The site on this bacterial DUF4864 domain-containing protein poses a mixed chemical problem. Helices lie beside β-strands, and greasy side chains sit among polar groups, so a binder has to cover nonpolar surface while giving hydrogen-bonding partners to any polar atoms it buries. The binder here is a 125-residue nanobody.

Target sequence: MNITNSDAIAIRYVIERQLEAFQRDDTLGAFAFASPGIQTQFRTAENFMEMVRVSYPAVYRPRSVLFQNIINIHGKITQPVLLLGPDGVPVKALYVMERQPDITWKINGCVLLPVEAEFN

Starting nanobody sequence: EVQLLESGGGLVQPGGSLRLSCAASGRTISNYEMGWFRQAPGKGREFVATIRSSGFPTYYGDSVKGRFTISRDNSKNTAYLQMNSLRAEDTAVYYCAATRKTLIFPPEEEWFDYWGQGTQVTVSS

Predicted structure:
């Protein structure tokens, strides 16, 4: 995994700014941090925001956010983040990151895992 | 572990319809996100549709949006793919897939942990 310390800082910045944009209901701002592929999939910032607002409250309104060490999953740079949802239930978010041609980072995927789902 | 078995494939004329079924065993699918992928000869596996454990939201690949509908019936432990207005380019082996992960975006094949063996759909006049 060839991630510099400055890459890790940049990745964390992108995720923090998107989470903050959700907190402010900044629809265009939150969408801007999504990769071109994700933007094409949702077509509009409004579709993207509505999906997150309705279906993913831990991302939309986390009560706490804790970054873990960056990992490589299936060849993809992935930033795990522990989120505490507004219902008090923790989830682990895996943010799949994409380096852009201009060397900036965008969020190219997000997968939520239950925390301590040992009985499943 | 969950085991998946697809059925309902076959030969159909362009403009026709088929309904694929994905019967699960070993575990109930109530906590699984389900998806359909397809692979045409000589091509990579293509995302078709996915449905959350709650039944909403659903997502579709651009090539099938408006023509295909994914659904689930947890009481029968089965997921379905209703395919309408079929075209020759829909010819492929269709695979059912499942995961306990919550897939916000995109629904890529590497996030699915369990796969069926596939069912052939052939659209030909």
């Amino acid at each position: 995994m060839n991630i510099t310390n400055s890459d890790a800082i940049a990745i964390r910045y992108v995720i923090e700014r998107q989470l903050e944009a959700f907190q402010r209901d900044d629809t265009l701002g939150a969408f801007a941090f999504a990769s071109p592929g994700i933007q094409t999939q949702f077509r509009t910032a409004e579709n993207f925001m509505e999906m997150v607002r309705v279906s993913y409250p831990a991302v939309y309104r986390p009560r706490s956010v804790l970054f873990q060490n960056i990992i490589n999953i299936h060849g993809k740079i992935t930033q795990p983040v522990l989120l505490l949802g507004p219902d008090g239930v923790p989830v682990k978010a895996l943010y799949v990151m994409e380096r852009q041609p201009d060397i900036t980072w965008k969020i190219n995927g997000c997968v939520l895992l239950p925390v301590e789902a040992e009985f499943n | 572990e969950v085991q998946l078995l697809e059925s309902g494939g076959g030969l159909v004329q362009p403009g026709g319809s088929l309904r694929l079924s994905c019967a699960a065993s070993g575990r109930t699918i109530s906590n699984y996100e389900m998806g359909w992928f397809r692979q045409a000869p000589g091509k990579g596996r293509e995302f078709v549709a996915t449905i959350r454990s709650s039944g909403f939201p659903t997502y579709y690949g651009d090539s099938v949006k408006g023509r295909f509908t994914i659904s689930r019936d947890n009481s029968k432990n089965t997921a379905y793919l209703q395919m309408n207005s079929l075209r020759a380019e829909d010819t492929a082996v269709y695979y059912c897939a499942a995961t306990r992960k919550t897939l916000i975006f995109p629904p890529e094949e590497e996030w699915f942990d369990y796969w069926g063996q596939g069912t052939q759909v052939t659209v030909s006049s």

Numbering is sequential along each chain and follows no antibody scheme. All structures and outcomes described here are computed predictions, judged at the interface, and none is measured.

At the start, the nanobody's CDR3 loop runs along a target strand, making backbone hydrogen bonds to target C110 and L112, while R52 in CDR2 hydrogen-bonds to target Y56. Each step makes one or more swaps in the parent sequence, the best design up to that point, and is compared with it.

## Step 1: I104T

I104T, in CDR3, is predicted to bind worse. In the parent sequence, I104 lies against target M51, Y56, C110 and L112 and pairs its backbone with C110. The variant cannot be placed reliably on the target. Threonine keeps the β-branch but is smaller and carries a hydroxyl, which probably suits this largely nonpolar pocket less well.

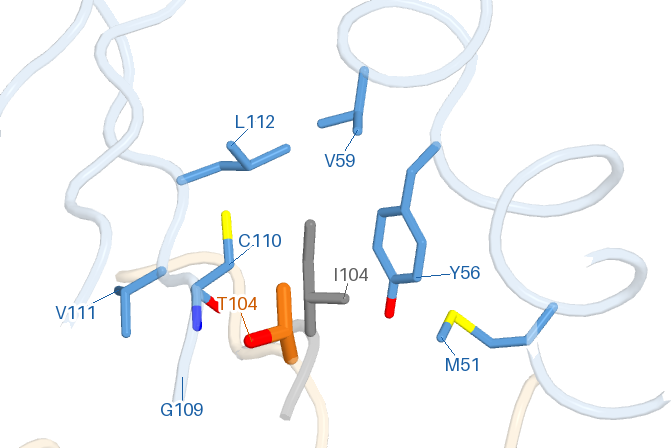
I104T laid onto the earlier design's pose near target M51, Y56, C110 and L112, with the old side chain gray, the new one orange and target residues blue. These views use one predicted model apiece and draw its polar contacts as dashes; some don't hold up in repeat predictions, and the text doesn't count them.

## Step 2: P106T+W111F

P106T+W111F comes out behind in the prediction. Both positions are in CDR3, where P106 only grazes target N108 and G109 and W111 covers target I73, L94, V96 and V111. The variant's placement is uncertain. A smaller ring may cover that hydrophobic patch less fully, but the two swaps cannot be separated.

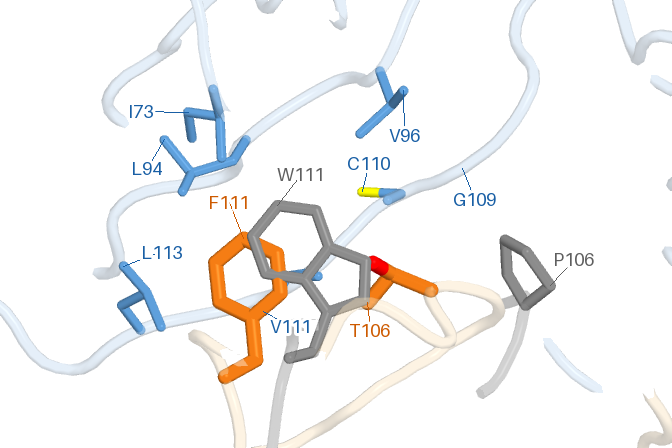
W111F and P106T with target I73, L94, V96, G109 and V111.

## Step 3: P57V+I104T

P57V+I104T is a poorer predicted binder. P57, in CDR2, has no consistent target contact in the parent sequence, and no dependable binding geometry emerges for the variant. Since I104T is unfavorable alone, it could account for the result, leaving the effect of valine unknown.

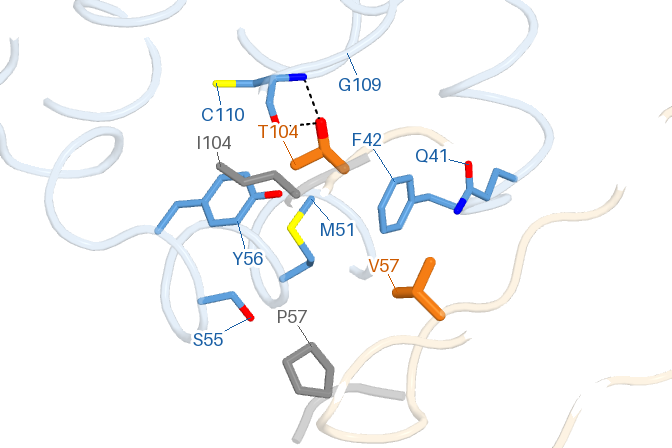
I104T and P57V with target F42, M51, Y56 and C110.

## Step 4: F56Y+P106V

F56Y+P106V is predicted to bind far better. Binder F56, in CDR2, has no lasting contact, whereas tyrosine there meets target M51 and V54. V106 settles against target G109, C110 and V111, where proline only brushed the strand. Nearby, binder P57 gains contact with target M51 and Y56, and R52 moves its hydrogen bond from target Y56 to the backbone of S55.

Valine favors extended backbones and restores the amide hydrogen that proline lacks, so it plausibly suits a loop lying along a strand. Neither swap is tested alone, and both are carried forward in the new parent sequence.

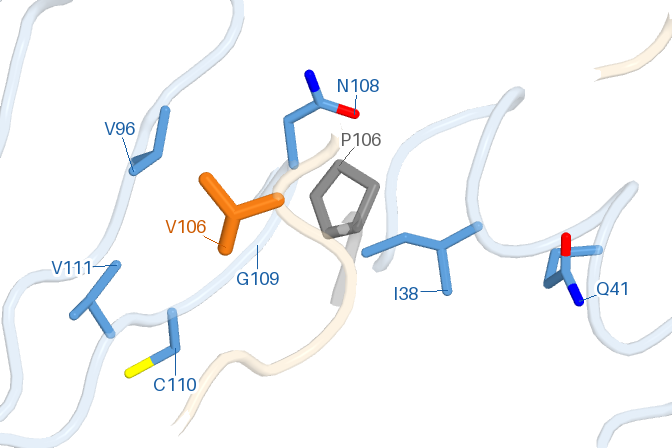
P106V with target N108, G109, C110 and V111.

## Step 5: Y59R+F105Y

Y59R+F105Y gives a large predicted loss. In the parent sequence, Y59 of CDR2 rests on target Q41 and F42 and hydrogen-bonds to target Y56, while F105 of CDR3 lies against the helix at target G37, I38 and Q41. The variant has no well-defined position. Both swaps add polarity around one helix, and either could disturb the fit.

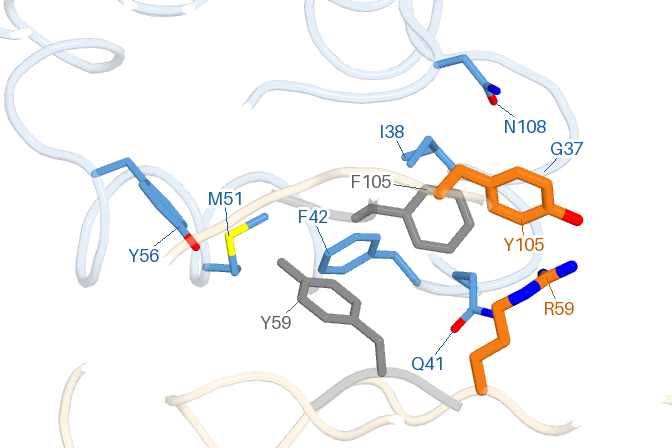
F105Y and Y59R with target G37, I38, Q41, F42 and Y56.

## Step 6: F105Q+E110A

F105Q+E110A is expected to reduce affinity sharply. It removes the aromatic ring beside target G37, I38 and Q41, together with the CDR3 glutamate that touches target H74. The model does not settle on a complex. A flexible amide is probably a poor substitute for the ring, although the glutamate may matter too.

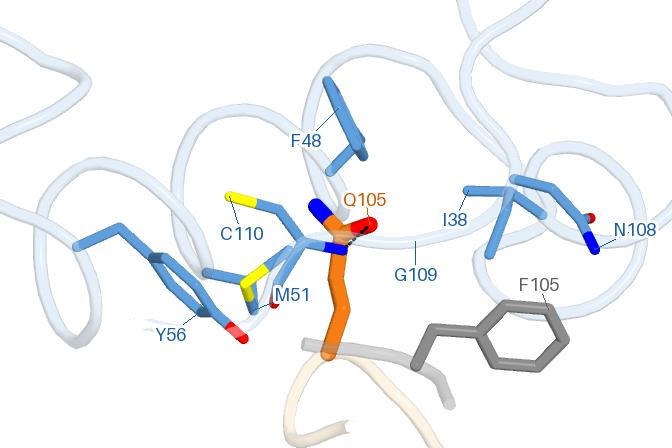
F105Q with target I38, F48, M51 and C110.

## Step 7: T58S+F105Y

T58S+F105Y falls far behind in the prediction. T58, in CDR2, makes only glancing contact with target Q41, while F105 sits firmly against that helix. Again the placement is unreliable. The shared F105Y swap is the likelier cause, though this pair does not isolate it.

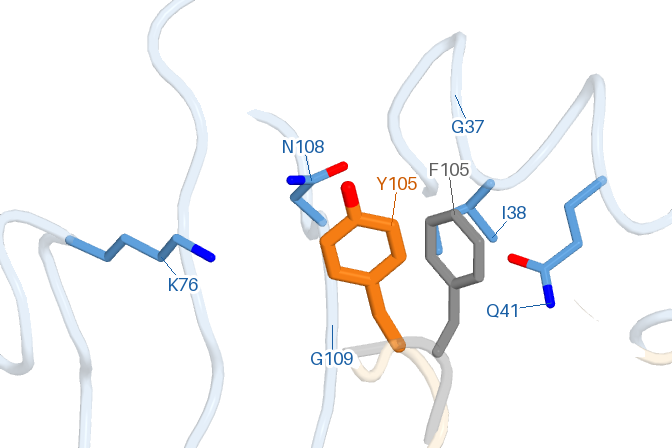
F105Y with target G37, I38, Q41 and N108.

## Step 8: Y56Q

Y56Q in the binder is a much poorer predicted binder than the parent sequence. The tyrosine lies across target M51 and V54, and with glutamine the nanobody finds no convincing orientation. Glutamine can form hydrogen bonds but has no broad, flat face, which suggests that the ring matters on this helix surface.

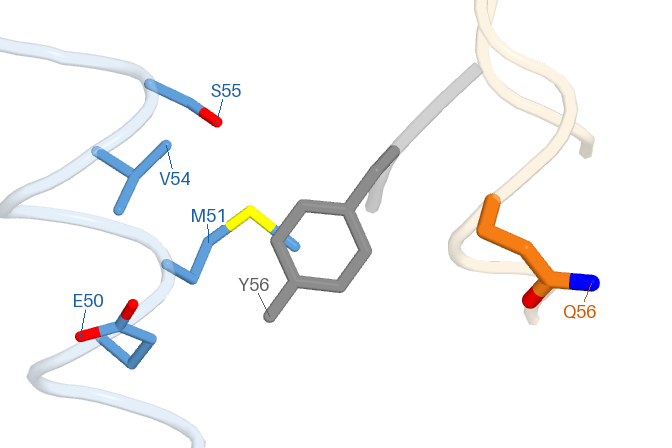
Binder Y56Q with target E50, M51, V54 and S55.

## Step 9: R52K

R52K is predicted to bind far worse. Arginine touches target Y56 and hydrogen-bonds to the backbone of target S55, and lysine keeps only the Y56 contact. Preserving the positive charge is therefore not enough, but the contacts do not establish why the penalty is so large.

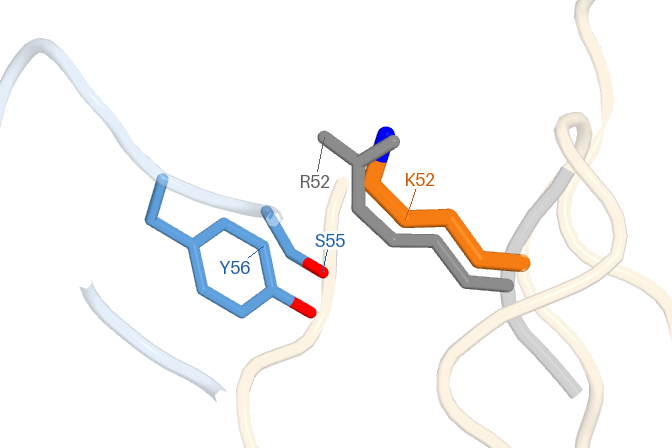
R52K with target S55 and Y56.

## Step 10: T58Q+I104V

T58Q+I104V brings a large loss in predicted binding. Q58 gives up the faint contact with target Q41. V104 keeps the backbone pairing and the contacts with target Y56, C110 and L112, and also touches M51. Elsewhere, binder R52 shifts its hydrogen bond back to target Y56, P57 leaves target M51, and F105 gains target I107 and C110. A shorter side chain may fill the pocket less well, but these mixed changes give no clear explanation.

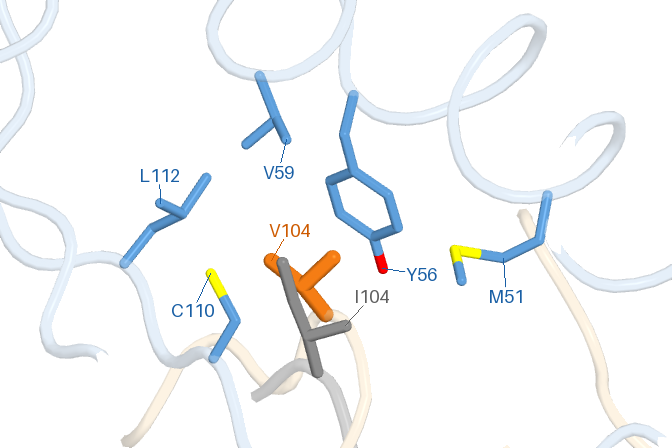
I104V with target M51, Y56, C110 and L112.

## Step 11: F105W+W111T

With F105W+W111T, predicted affinity drops steeply. The swaps enlarge the ring beside target G37, I38 and Q41 and remove the one covering target I73, L94 and V111. No trustworthy complex results. Crowding at the first site and lost hydrophobic cover at the second are both plausible.

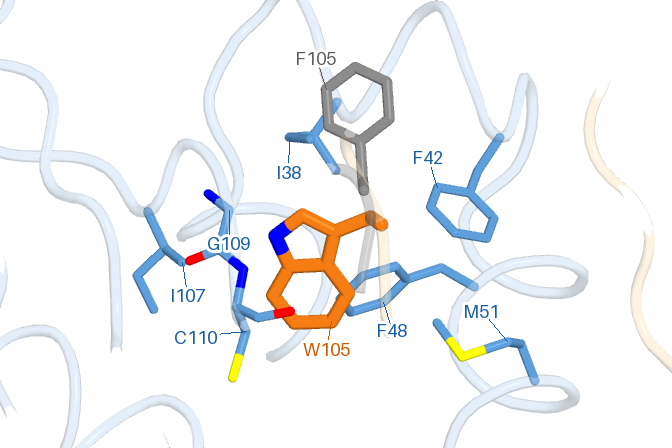
F105W with target I38, F42, F48 and M51.

## Step 12: R52V+I104T

R52V+I104T is a far poorer predicted binder. V52 loses the hydrogen bond to target S55 and only skims target Y56. T104 keeps its backbone pairing and adds a hydrogen bond to the backbone of target C110, but no longer reaches L112. Binder Y59 also loses contact with target Q41, and V106 with G109 and V111. As in step 1, threonine may be too small and polar, though V52 could contribute.

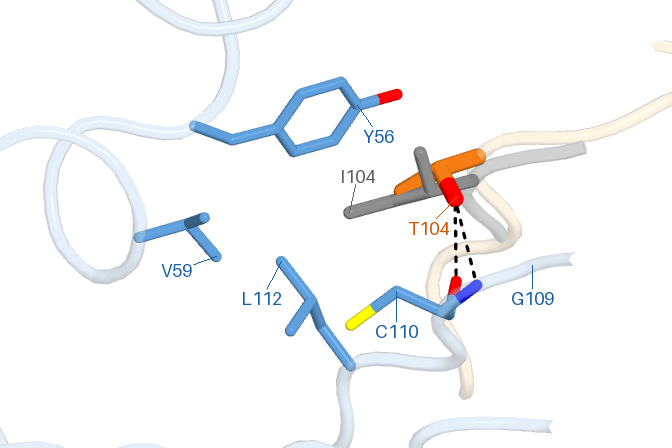
I104T with target Y56, G109, C110 and L112.

## Step 13: F105Y

F105Y alone is predicted to bind much worse. The phenylalanine contacts target G37, I38 and Q41, and adding one hydroxyl leaves the complex poorly determined. The site probably lacks room or a partner for that group. This swap would suffice to explain the losses in steps 5 and 7.

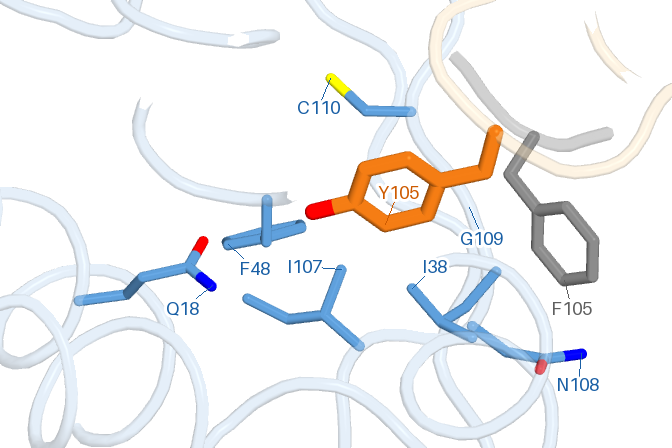
F105Y with target Q18, I38, F48 and I107.

## Step 14: R52A+T102S

R52A+T102S is expected to enhance affinity. A52 gives up the hydrogen bond to target S55 and retains only a trace of contact with target Y56. S102, in CDR3, keeps its side-chain contact and backbone hydrogen bond with target L112 but leaves Y56. Binder L103 also loses a backbone hydrogen bond to target Y56.

These lost contacts do not explain the gain, and neither swap can be credited alone. The arginine's hydrogen bond is evidently dispensable here, so its loss is unlikely to be the whole explanation for steps 9 and 12. Both swaps join the parent sequence.

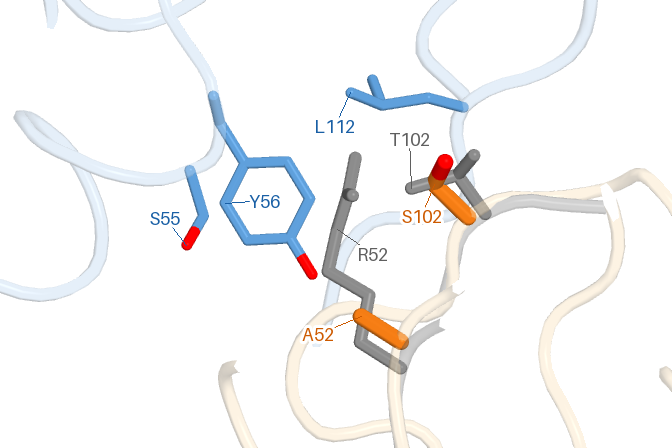
T102S and R52A with target S55, Y56 and L112.

## Step 15: Y56L

Y56L in the binder comes out behind in the prediction. The tyrosine contacts target M51 and V54 and has a backbone hydrogen bond with target S55, whereas leucine makes only a marginal contact with S55. Taken with the glutamine result, this suggests that neither polarity nor hydrophobicity alone replaces tyrosine's reach and shape.

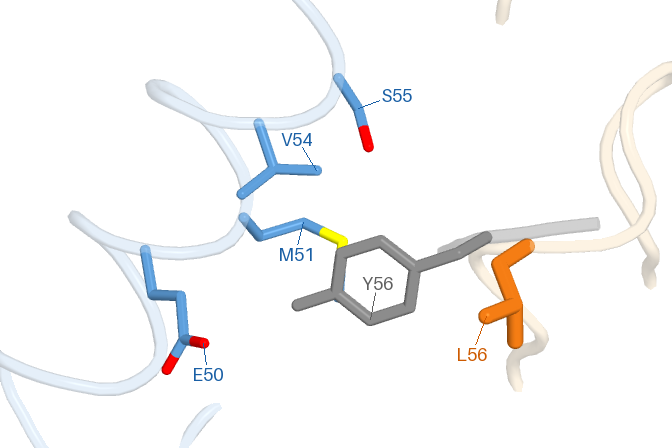
Binder Y56L with target M51, V54 and S55.

## Step 16: K101G+E108Q

K101G+E108Q, both in CDR3, is expected to reduce affinity greatly. K101 rests on target V111, which glycine scarcely reaches, and the E108 salt bridge to target K76 becomes a neutral hydrogen bond. Binder S102 and V106 lose contacts along the strand, while F105 gains some and R100 forms a salt bridge with target E116. A looser loop and weaker charge pairing may both contribute.

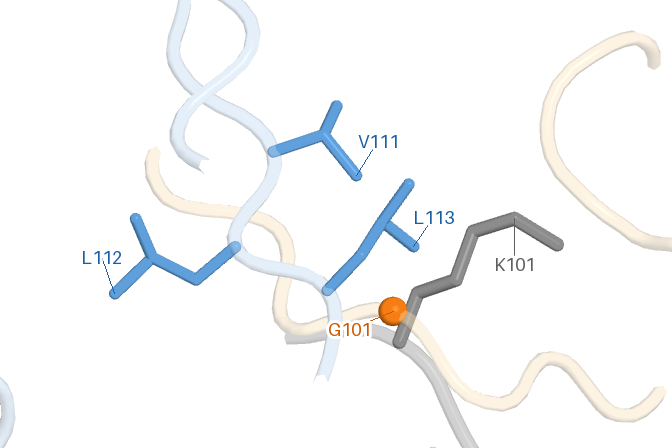
K101G with target V111, L112 and L113.

## Step 17: L103M+I104Y

L103M+I104Y is predicted to bind far worse. M103, in CDR3, stays on target V111 and adds a backbone hydrogen bond to target Y56. Y104 keeps its backbone pairing and reaches target I38 and F48, but loses L112, as does the side chain of binder S102. The new contacts do not account for the outcome, although the bulky ring may strain the loop's fit.

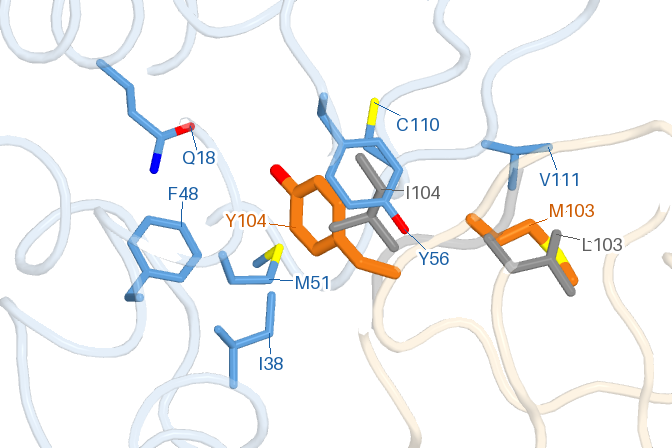
I104Y and L103M with target I38, F48, M51, Y56, C110 and V111.

## Step 18: P107H

P107H gives a predicted gain. Neither proline nor histidine at this CDR3 position contacts the target consistently. Elsewhere, binder S102 gains target Y56 and F105 gains target G37 and N108, while binder Y56 loses target V54. The effect is probably indirect, with removal of the proline letting the loop adjust. The swap is kept.

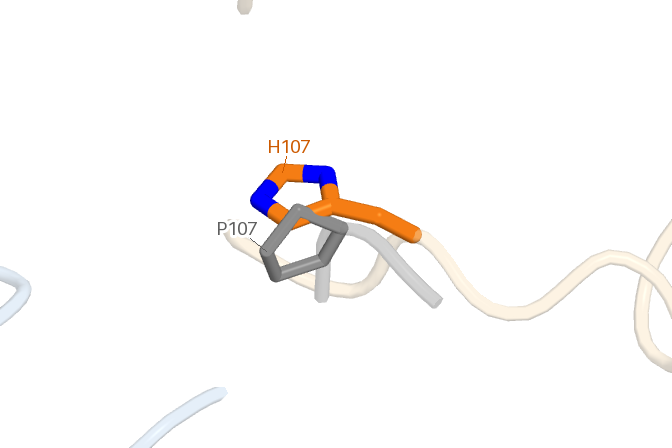
P107H, with no target residue close enough to be drawn.

## What the predictions favor

The best design overall carries R52A+F56Y+T102S+P106V+P107H. It is predicted to bind far better than the starting nanobody, and its interface is modelled with confidence.

Final nanobody sequence: EVQLLESGGGLVQPGGSLRLSCAASGRTISNYEMGWFRQAPGKGREFVATIASSGYPTYYGDSVKGRFTISRDNSKNTAYLQMNSLRAEDTAVYYCAATRKSLIFVHEEEWFDYWGQGTQVTVSS

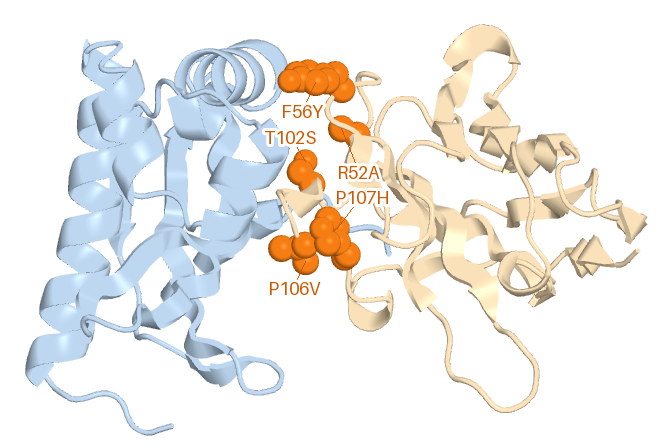
The final complex, with the target pale blue, the binder pale orange and side chains that differ from the start shown as orange spheres.

The predictions favor a CDR3 whose residues 102 and 104 pair their backbones with target L112 and C110. Single swaps support keeping nonpolar isoleucine at binder 104, against target Y56, C110 and L112, and phenylalanine at 105, against target G37, I38 and Q41. In CDR2 they support tyrosine at 56 beside target M51, with binder P57 and Y59 extending the contact to target F42. Histidine is preferred to proline at 107.

Evidence from combined swaps is less direct. It favors valine at binder 106 along target G109 and V111, tryptophan at 111 over target I73, L94 and V111, and small residues together at 52 and 102. It is also consistent with keeping binder K101 against the strand and acidic E108 opposite target K76.

The predictions argue against added hydroxyls at binder 104 or 105, glutamine or leucine at 56, and lysine at 52. Every variant that resizes 104 or 105 also falls behind, even when it makes new contacts, which suggests that close fit matters most at these two positions.